# Nanobody design against a ribbon-helix-helix protein

The target is a ribbon-helix-helix domain-containing protein from Candidatus Paracaedibacteraceae. Its site is mostly helical, mixing acidic side chains with a few lysines and nonpolar patches, and extends into nearby loops.

Target sequence: MSGIVKKSVDLFGHQTSVSMEKEFWAALDIIAKKDKKSIRQIILDVDTKRLQEGSVYNLSGSLRVHILEYILSECGPDEKNWNSFEKKYDTIF

Starting nanobody: QVQLVESGGGLVQPGGSLRLSCAASGFTVSQAVMYWVRQAPGKGPEWLSHMNRYTGTKKYTDSVKGRFTISRDNAKNTLYLQMNSLKPDDTAVYYCVALRVLLTITWYWGQGTQVTVSS

Modelled complex:
């Protein structure tokens, strides 16, 4: 519990609580800066998408999945799936 | 079963344009990180572009930035690559790739479509 940070975010005129480990908040900040988006815009996009798809995860869980996917997507396809790939590590997270 | 089928490749002159399509089945393109990757003769595969499934953010490798555009049509379950200002160096087999993050990390590849840029 001590590493969990709760933040309130205004989404569509409603205050929504997001609780994530401090490391995930730090990762989200890095992602926001790299993509030139606000943290609020990313949270809004994730919330909109999870609701449209009927996700079983709450907003905090969906944000953790987004962060994981983002990191994996920046690595590119795994070299073992394509023996000749050289570009998957050009970008440090 | 998951399947990705690329189309739209062909022979084009330098400076020309092509639009590649990737029809997906077995999953929804909006539920995956979608990629275009190419492999030129005698070279390793090169990541070109991908599109984030949550935010729709598009990213490109420097060699194609400004010339290529990734997009998707969720209703048709299809990914696209619009390629403009084509150069001989763009000659390659182009692959549609999907990353799905579920219980495990799973990468799916299409069969590829040939693009040849030559006078």
């Amino acid at each position: 519990m001590s590493g969990i940070v709760k933040k309130s975010v205004d989404l569509f005129g409603h205050q929504t609580s997001v609780s994530m480990e401090k490391e995930f908040w730090a990762a989200l900040d890095i992602i926001a800066k790299k993509d030139k988006k606000s943290i609020r815009q990313i949270i809004l996009d994730v919330d909109t998408k999870r609701l449209q798809e009927g996700s079983v995860y709450n907003l905090s869980g969906s944000l953790r999945v987004h962060i994981l996917e983002y990191i994996l997507s920046e690595c590119g396809p795994d070299e073992k799936n394509w023996n000749s790939f050289e570009k998957k590590y050009d970008t440090i997270f | 079963q998951v399947q990705l089928v690329e189309s739209g490749g062909g022979l084009v002159q330098p400076g020309g344009s092509l639009r590649l399509s990737c029809a997906a089945s077995g999953f929804t393109v909006s539920q995956a990180v979608m990629y275009w990757v190419r492999q030129a003769p005698g070279k390793g595969p090169e990541w070109l572009s991908h599109m984030n499934r949550y935010t729709g953010t598009k990213k490109y490798t420097d060699s194609v930035k400004g010339r290529f555009t990734i997009s998707r049509d969720n209703a048709k379950n299809t990914l696209y690559l619009q390629m403009n200002s084509l150069k001989p160096d763009d000659t390659a087999v182009y692959y549609c790739v999907a990353l799905r993050v579920l219980l495990t990390i799973t990468w799916y590849w299409g069969q590829g479509t040939q693009v040849t840029v030559s006078s």

All structures and binding outcomes here are computer predictions, not measurements. Numbering is sequential along each chain rather than by an antibody scheme, and residues belong to the nanobody unless marked as the target's. Each mutant is built on, and compared with, the template: the best design so far.

## 1. Tyr35→Leu and Thr55→Asn

Tyr35 in CDR1 hydrogen-bonds to the backbone of target Ser73 and rests against target Pro77, while Thr55 in CDR2 touches target Asp45. The replacements are predicted to be harmless. Leu35 makes no lasting contact, but Asn55 hydrogen-bonds to target Asp45 and framework Trp47 reaches target Gly76, perhaps compensating.

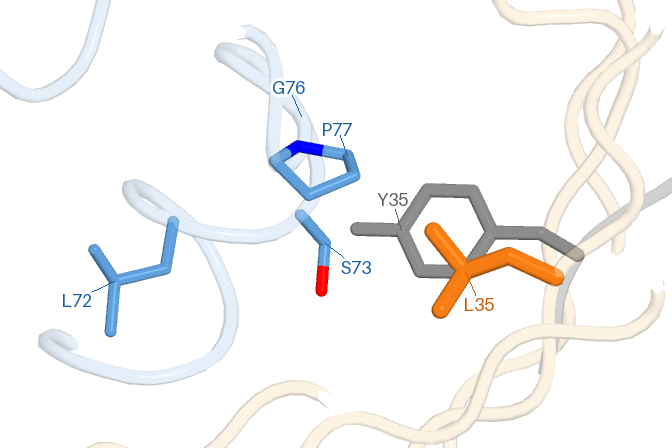
Tyr35→Leu near target Ser73 and Pro77, with the old side chain gray, the new one orange and target residues blue. Throughout, dashed lines are the polar contacts of just the one model drawn; some don't hold up in repeat predictions, and the text doesn't count them.

## 2. Thr28→Ser and Leu103→Gly

Neither Thr28 in CDR1 nor Leu103 in CDR3 holds onto the target. Computed binding stays about level. The smaller residues make no steady contact either, so these positions probably contribute little.

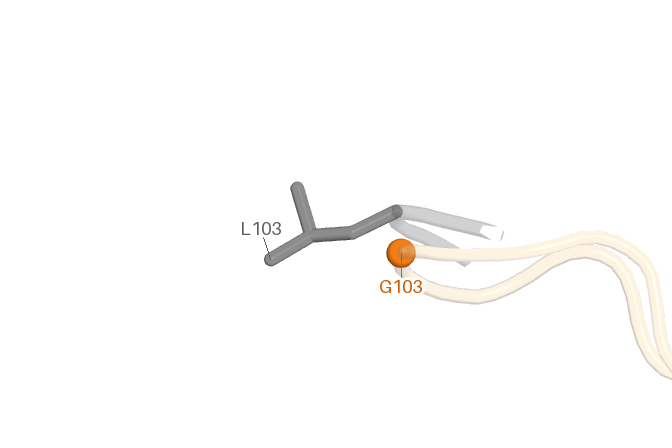
Leu103→Gly, with no target residue near enough to draw.

## 3. Ser30→Asn and Val101→Tyr

Ser30 in CDR1 hydrogen-bonds through its backbone to target Lys49, and Val101 in CDR3 lies against target Glu69. Predicted affinity falls. Asn30 keeps the backbone bond, and Tyr101 adds a hydrogen bond to target Glu69 and contact with target Val65, so the contacts do not explain the decline.

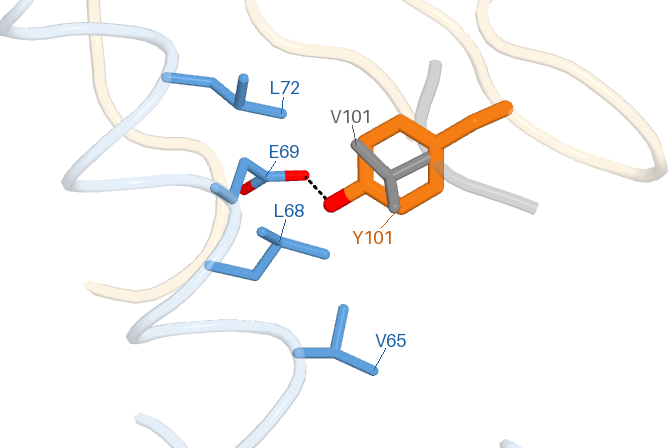
Val101→Tyr beside target Val65 and Glu69.

## 4. Ser30→Asp and Trp107→Phe

Ser30 has its backbone bond to target Lys49, while Trp107 in CDR3 covers target Gly76 and Pro77. The mutant scores level with the template. Asp30 adds a salt bridge to target Lys49, to no evident benefit. Phe107 retains the loop contacts and reaches target Trp82, suggesting that a smaller ring suffices.

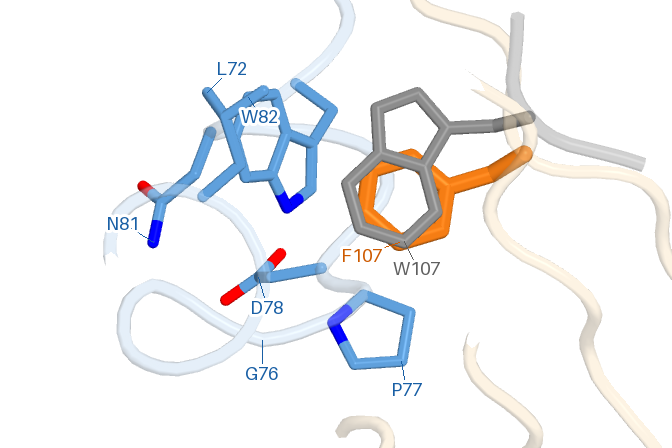
Trp107→Phe near target Gly76, Pro77 and Trp82.

## 5. Arg53→Gln and Lys59→His

In CDR2, Arg53 forms salt bridges with target Glu53 and Glu69. Lys59 bridges target Asp35 and Glu74 and hydrogen-bonds to target Tyr70. This pair is predicted to be harmful, and no reliable binding mode emerges. Removing two positive charges from an acidic site is the likely cause, though their shares cannot be separated.

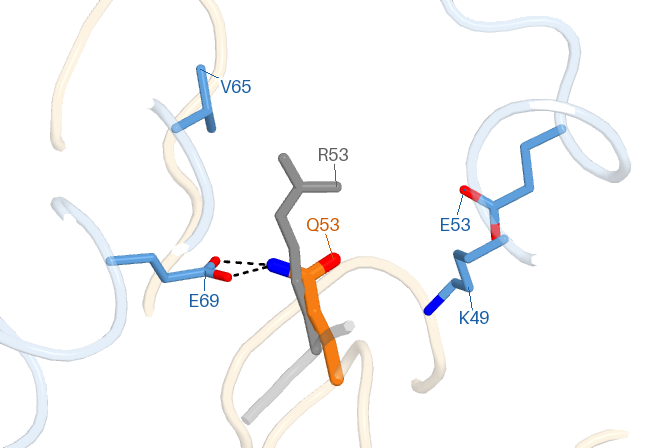
Arg53→Gln near target Glu53 and Glu69.

## 6. Ser30→Arg and Tyr54→Arg

Ser30 bonds to target Lys49, and Tyr54 in CDR2 nestles among target Val46, Lys49, Val65 and His66. Predicted affinity hardly moves. Arg30 trades the backbone bond for a salt bridge to target Glu53. Arg54 keeps most of the packing, hydrogen-bonds to target His66 and pairs with target Glu69; its long stem may stand in for the ring.

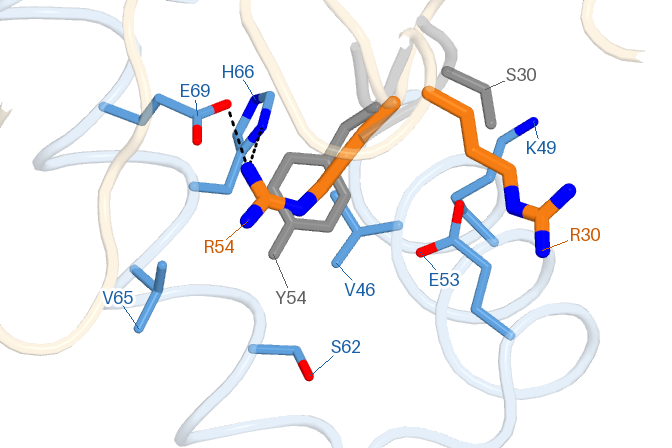
Tyr54→Arg and Ser30→Arg near target Val46, Lys49, Glu53, His66 and Glu69.

## 7. Thr57→Glu and Ile105→Trp

Thr57 in CDR2 grazes target Asp35 and Lys37, and Ile105 in CDR3 sits on target Leu72. Computed binding goes down, with no trustworthy placement of the nanobody. Tryptophan may be too bulky there, or glutamate may sit poorly beside target Asp35.

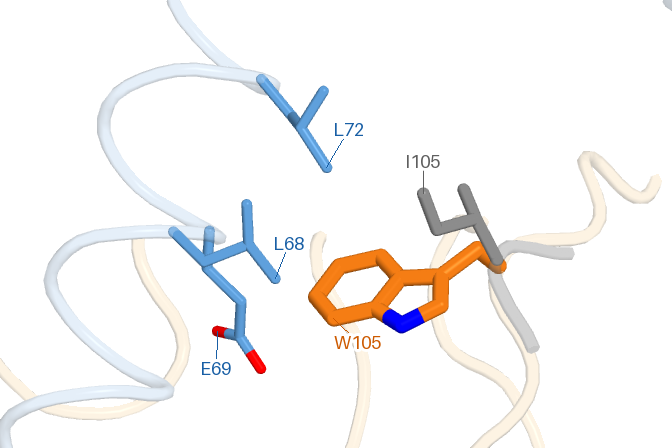
Ile105→Trp near target Leu68, Glu69 and Leu72.

## 8. Tyr35→Glu and Arg53→Met

Tyr35 contacts target Ser73 and Pro77, while Arg53 pairs with target Glu53 and Glu69. The replacements are predicted to destabilize the complex severely, leaving its arrangement uncertain. Methionine cannot form salt bridges, and Glu35 brings negative charge toward an acidic surface; both may contribute.

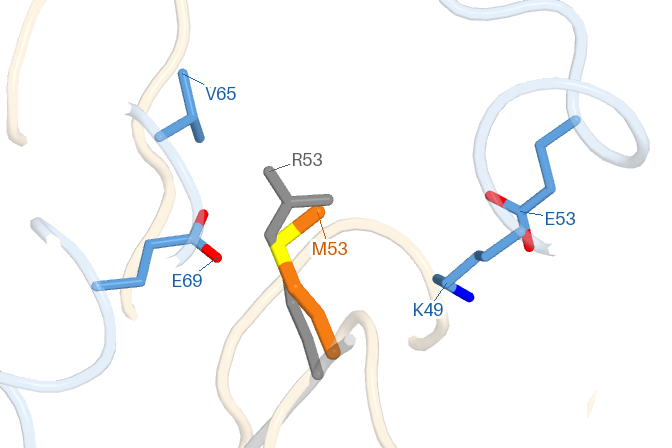
Arg53→Met near target Glu53 and Glu69.

## 9. Tyr54→Phe and Thr57→Ile

Tyr54 lies among target Val46, Lys49, Val65 and His66, and Thr57 only brushes target Asp35 and Lys37. Computed binding is essentially unchanged. Phe54 keeps the same neighbors, so the hydroxyl seems dispensable. Ile57 presses more closely on the charged pair, although a hydrocarbon side chain offers them no polar partner.

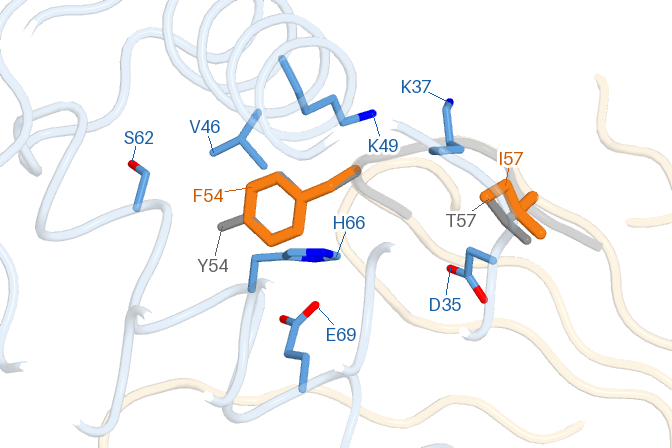
Tyr54→Phe and Thr57→Ile near target Asp35, Lys37, Val46, Lys49 and His66.

## 10. Tyr54→Phe and Thr57→Trp

Again Tyr54 starts in the patch around target Val46 and His66, and Thr57 at the edge of target Asp35 and Lys37. Predicted affinity rises, and this mutant becomes the template. Phe54 stays in its patch, while Trp57 lies against target Asp35 and hydrogen-bonds to it. Only position 57 differs from mutant 9, which points to tryptophan, perhaps through its size and indole NH.

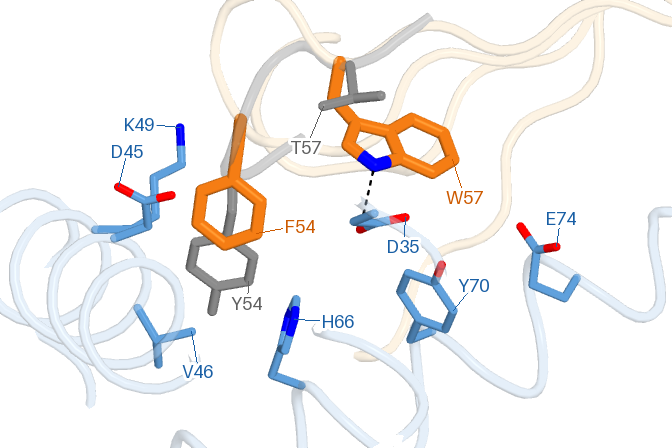
Tyr54→Phe and Thr57→Trp near target Asp35, Val46, Lys49 and His66, with the old binder laid onto the new pose.

## 11. Tyr35→Gly and Asn52→Asp

Tyr35 bonds to the backbone of target Ser73 and touches target Pro77; Asn52 in CDR2 has no steady partner. The pair is predicted to be helpful, and both replacements enter the template. Gly35 makes no lasting contact and Asp52 just skims target His66, but Trp47 now takes over the backbone bond and covers target Gly76 and Pro77. Glycine may make room for this more fully than leucine does, though Asp52 could share the credit.

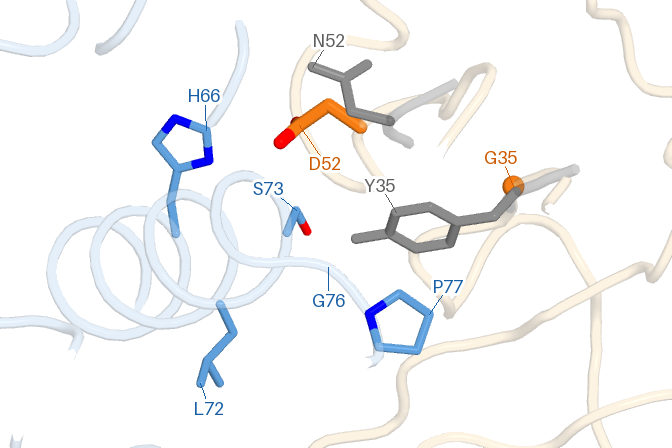
Tyr35→Gly and Asn52→Asp near target His66, Ser73, Gly76 and Pro77.

## 12. Phe54→Gln and Val97→Tyr

Phe54 contacts target Val46, Lys49, Val65 and His66, and Val97 in CDR3 touches target Pro77. The mutant scores below the template. The nanobody shifts: Gln54 keeps only target Val46 and His66, Tyr97 finds no stable partner, and Ser30 and Trp47 lose their hydrogen bonds. Poorer filling at 54 or crowding at 97 could be responsible.

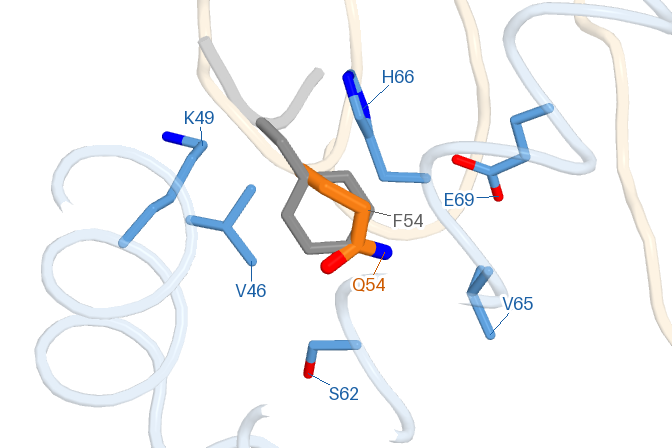
Phe54→Gln among target Val46, Lys49, Val65 and His66.

## 13. Arg53→Lys and Leu99→Phe

Arg53 bridges target Glu53 and Glu69, with a backbone bond to target Lys49, while Leu99 in CDR3 rests on target Leu72. Computed binding goes down sharply. Lys53 keeps everything but the bridge to target Glu53, and Phe99 touches target Glu69 as well as Leu72. Arginine's broad guanidinium group may be needed to span both acids, although the larger Phe99 may also cost something.

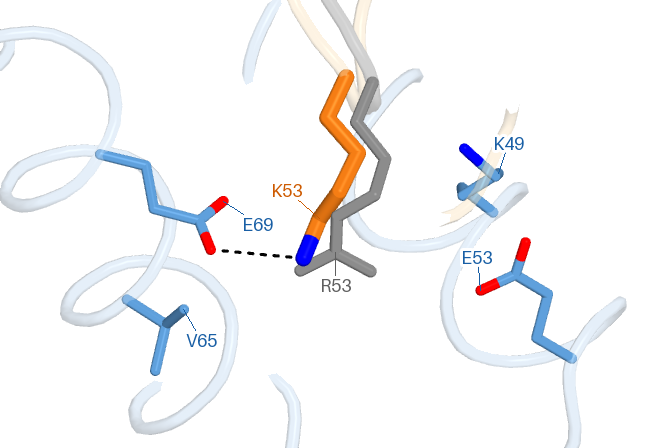
Arg53→Lys near target Lys49, Glu53 and Glu69.

## 14. Arg53→Asn and Trp107→Thr

Arg53 holds target Glu53 and Glu69, and Trp107 lies across target Ser73, Gly76 and Pro77. Predicted affinity falls steeply, and no dependable pose remains. Short, neutral side chains probably cannot replace the salt bridges or the aromatic cover.

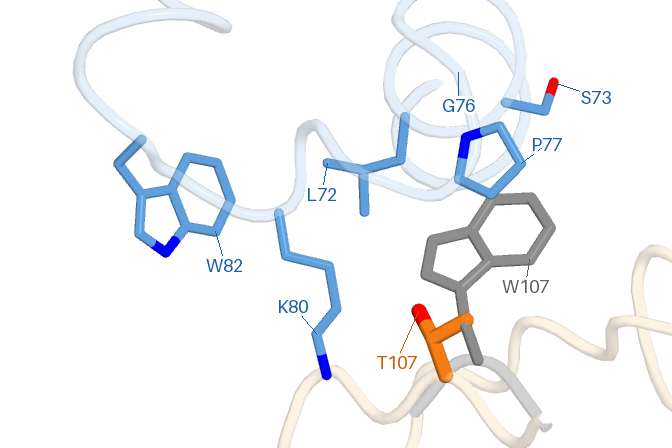
Trp107→Thr near target Ser73, Gly76 and Pro77.

## 15. Val101→Leu and Ile105→Val

Val101 lightly touches target Leu68, Glu69 and Leu72, while Ile105 contacts target Leu72 and Trp82. These replacements are predicted to be harmless. Leu101 settles against target Leu68 and Glu69, and Val105 keeps only target Leu72. This patch seems to accept modest exchanges among aliphatic residues.

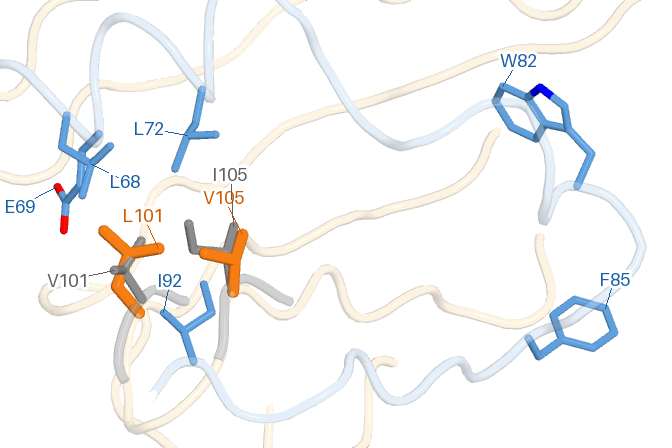
Val101→Leu and Ile105→Val near target Leu68, Glu69, Leu72 and Trp82.

## 16. Arg53→Trp and Leu99→Ile

Arg53 pairs with target Glu53 and Glu69, and Leu99 meets target Leu72. The mutant scores far below the template and cannot be placed reliably. A bulky, neutral ring between two acids is the likelier culprit, but isoleucine's different branching cannot be ruled out.

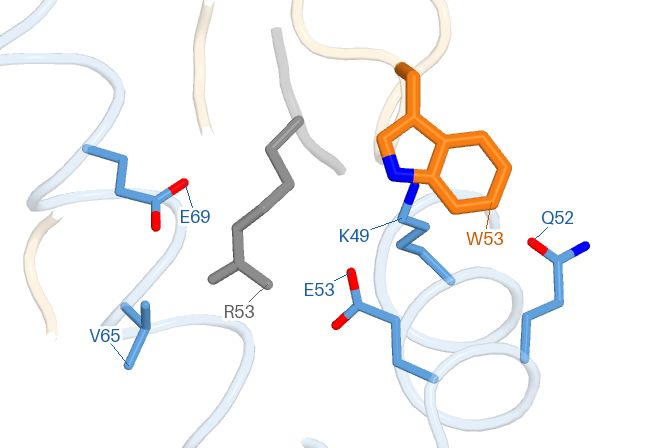
Arg53→Trp near target Glu53 and Glu69, with the variant laid onto the earlier design's pose.

## 17. Gln31→Met and Asp52→Pro

Gln31 in CDR1 makes glancing contact with target Glu53, as Asp52 does with target His66. The change is predicted to destabilize the complex. Met31 leans on target Glu53, Pro52 has no steady partner, and nearby residues gain contacts. These changes do not account for the loss, though proline might strain CDR2.

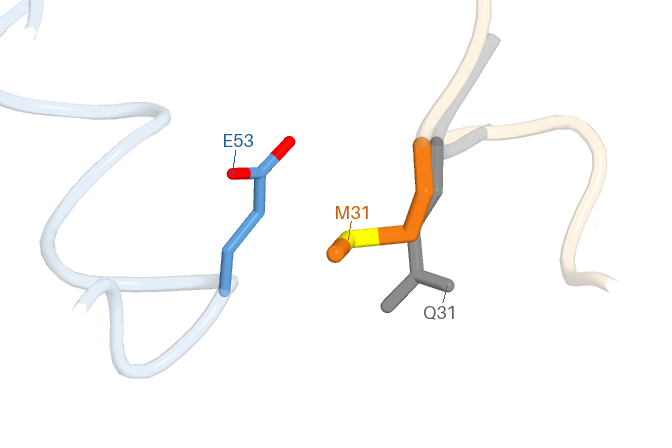
Gln31→Met beside target Glu53.

## 18. Thr28→Ser and Trp57→Asp

Thr28 has no steady contact, and in this template Trp57 rests on target Lys37. Computed binding goes up, and both replacements are kept. Ser28 remains unengaged, while Asp57 forms a salt bridge with target Lys37 despite the like charge of target Asp35 nearby. That bridge is the probable source, since Ser28 brings no gain in mutant 2. The loss with glutamate in mutant 7 may therefore reflect its extra length or the accompanying Trp105.

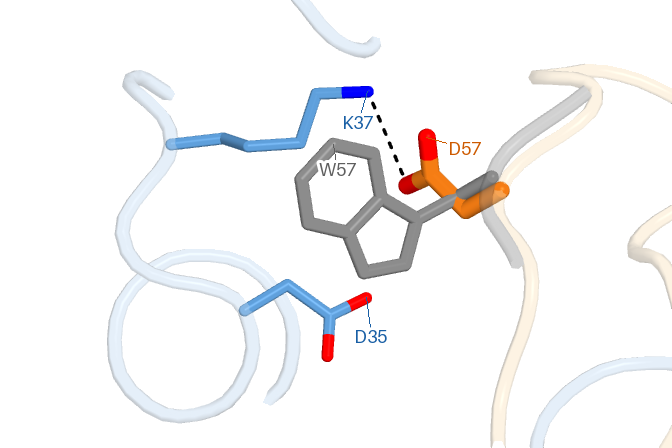
Trp57→Asp near target Asp35 and Lys37.

## What the predictions favor

Mutant 18 is the best design overall, carrying Thr28→Ser, Tyr35→Gly, Asn52→Asp, Tyr54→Phe and Thr57→Asp. Its predicted binding is far better than that of the starting nanobody, though the modelled interface is only moderately confident.

Final nanobody: QVQLVESGGGLVQPGGSLRLSCAASGFSVSQAVMGWVRQAPGKGPEWLSHMDRFTGDKKYTDSVKGRFTISRDNAKNTLYLQMNSLKPDDTAVYYCVALRVLLTITWYWGQGTQVTVSS

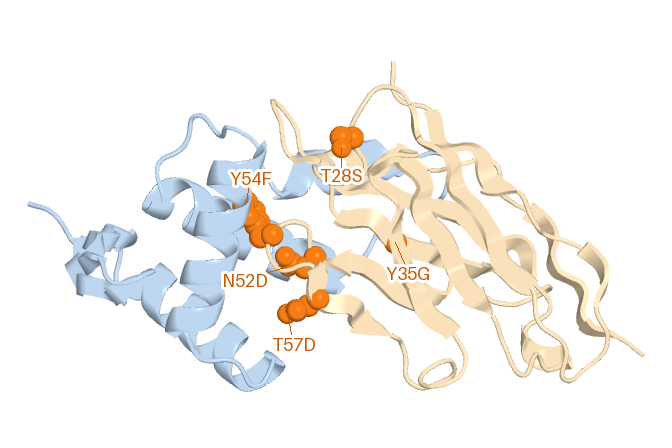
The final complex, with the target pale blue, the binder pale orange and side chains that differ from the start as orange spheres.

The predictions favor a CDR2 that complements the target's charges: Arg53 between target Glu53 and Glu69, Lys59 against target Asp35 and Glu74, and Asp57 beside target Lys37. Position 54 suits an aromatic ring, or arginine's long chain, against target Val46, Lys49 and His66.

Around target Ser73, Gly76 and Pro77, they favor Trp47 with glycine at 35 (tested together with Asp52), valine at 97 and an aromatic residue at 107. Aliphatic side chains at 99, 101 and 105 suit the patch around target Leu72, while positions 28 and 103 appear permissive.

Above all, the predictions argue against replacing Arg53: every mutant lacking it scores lower, even with lysine, although each carries a second replacement. With the same caveat, they disfavor proline at 52 and large rings at 97, 99, 101 or 105.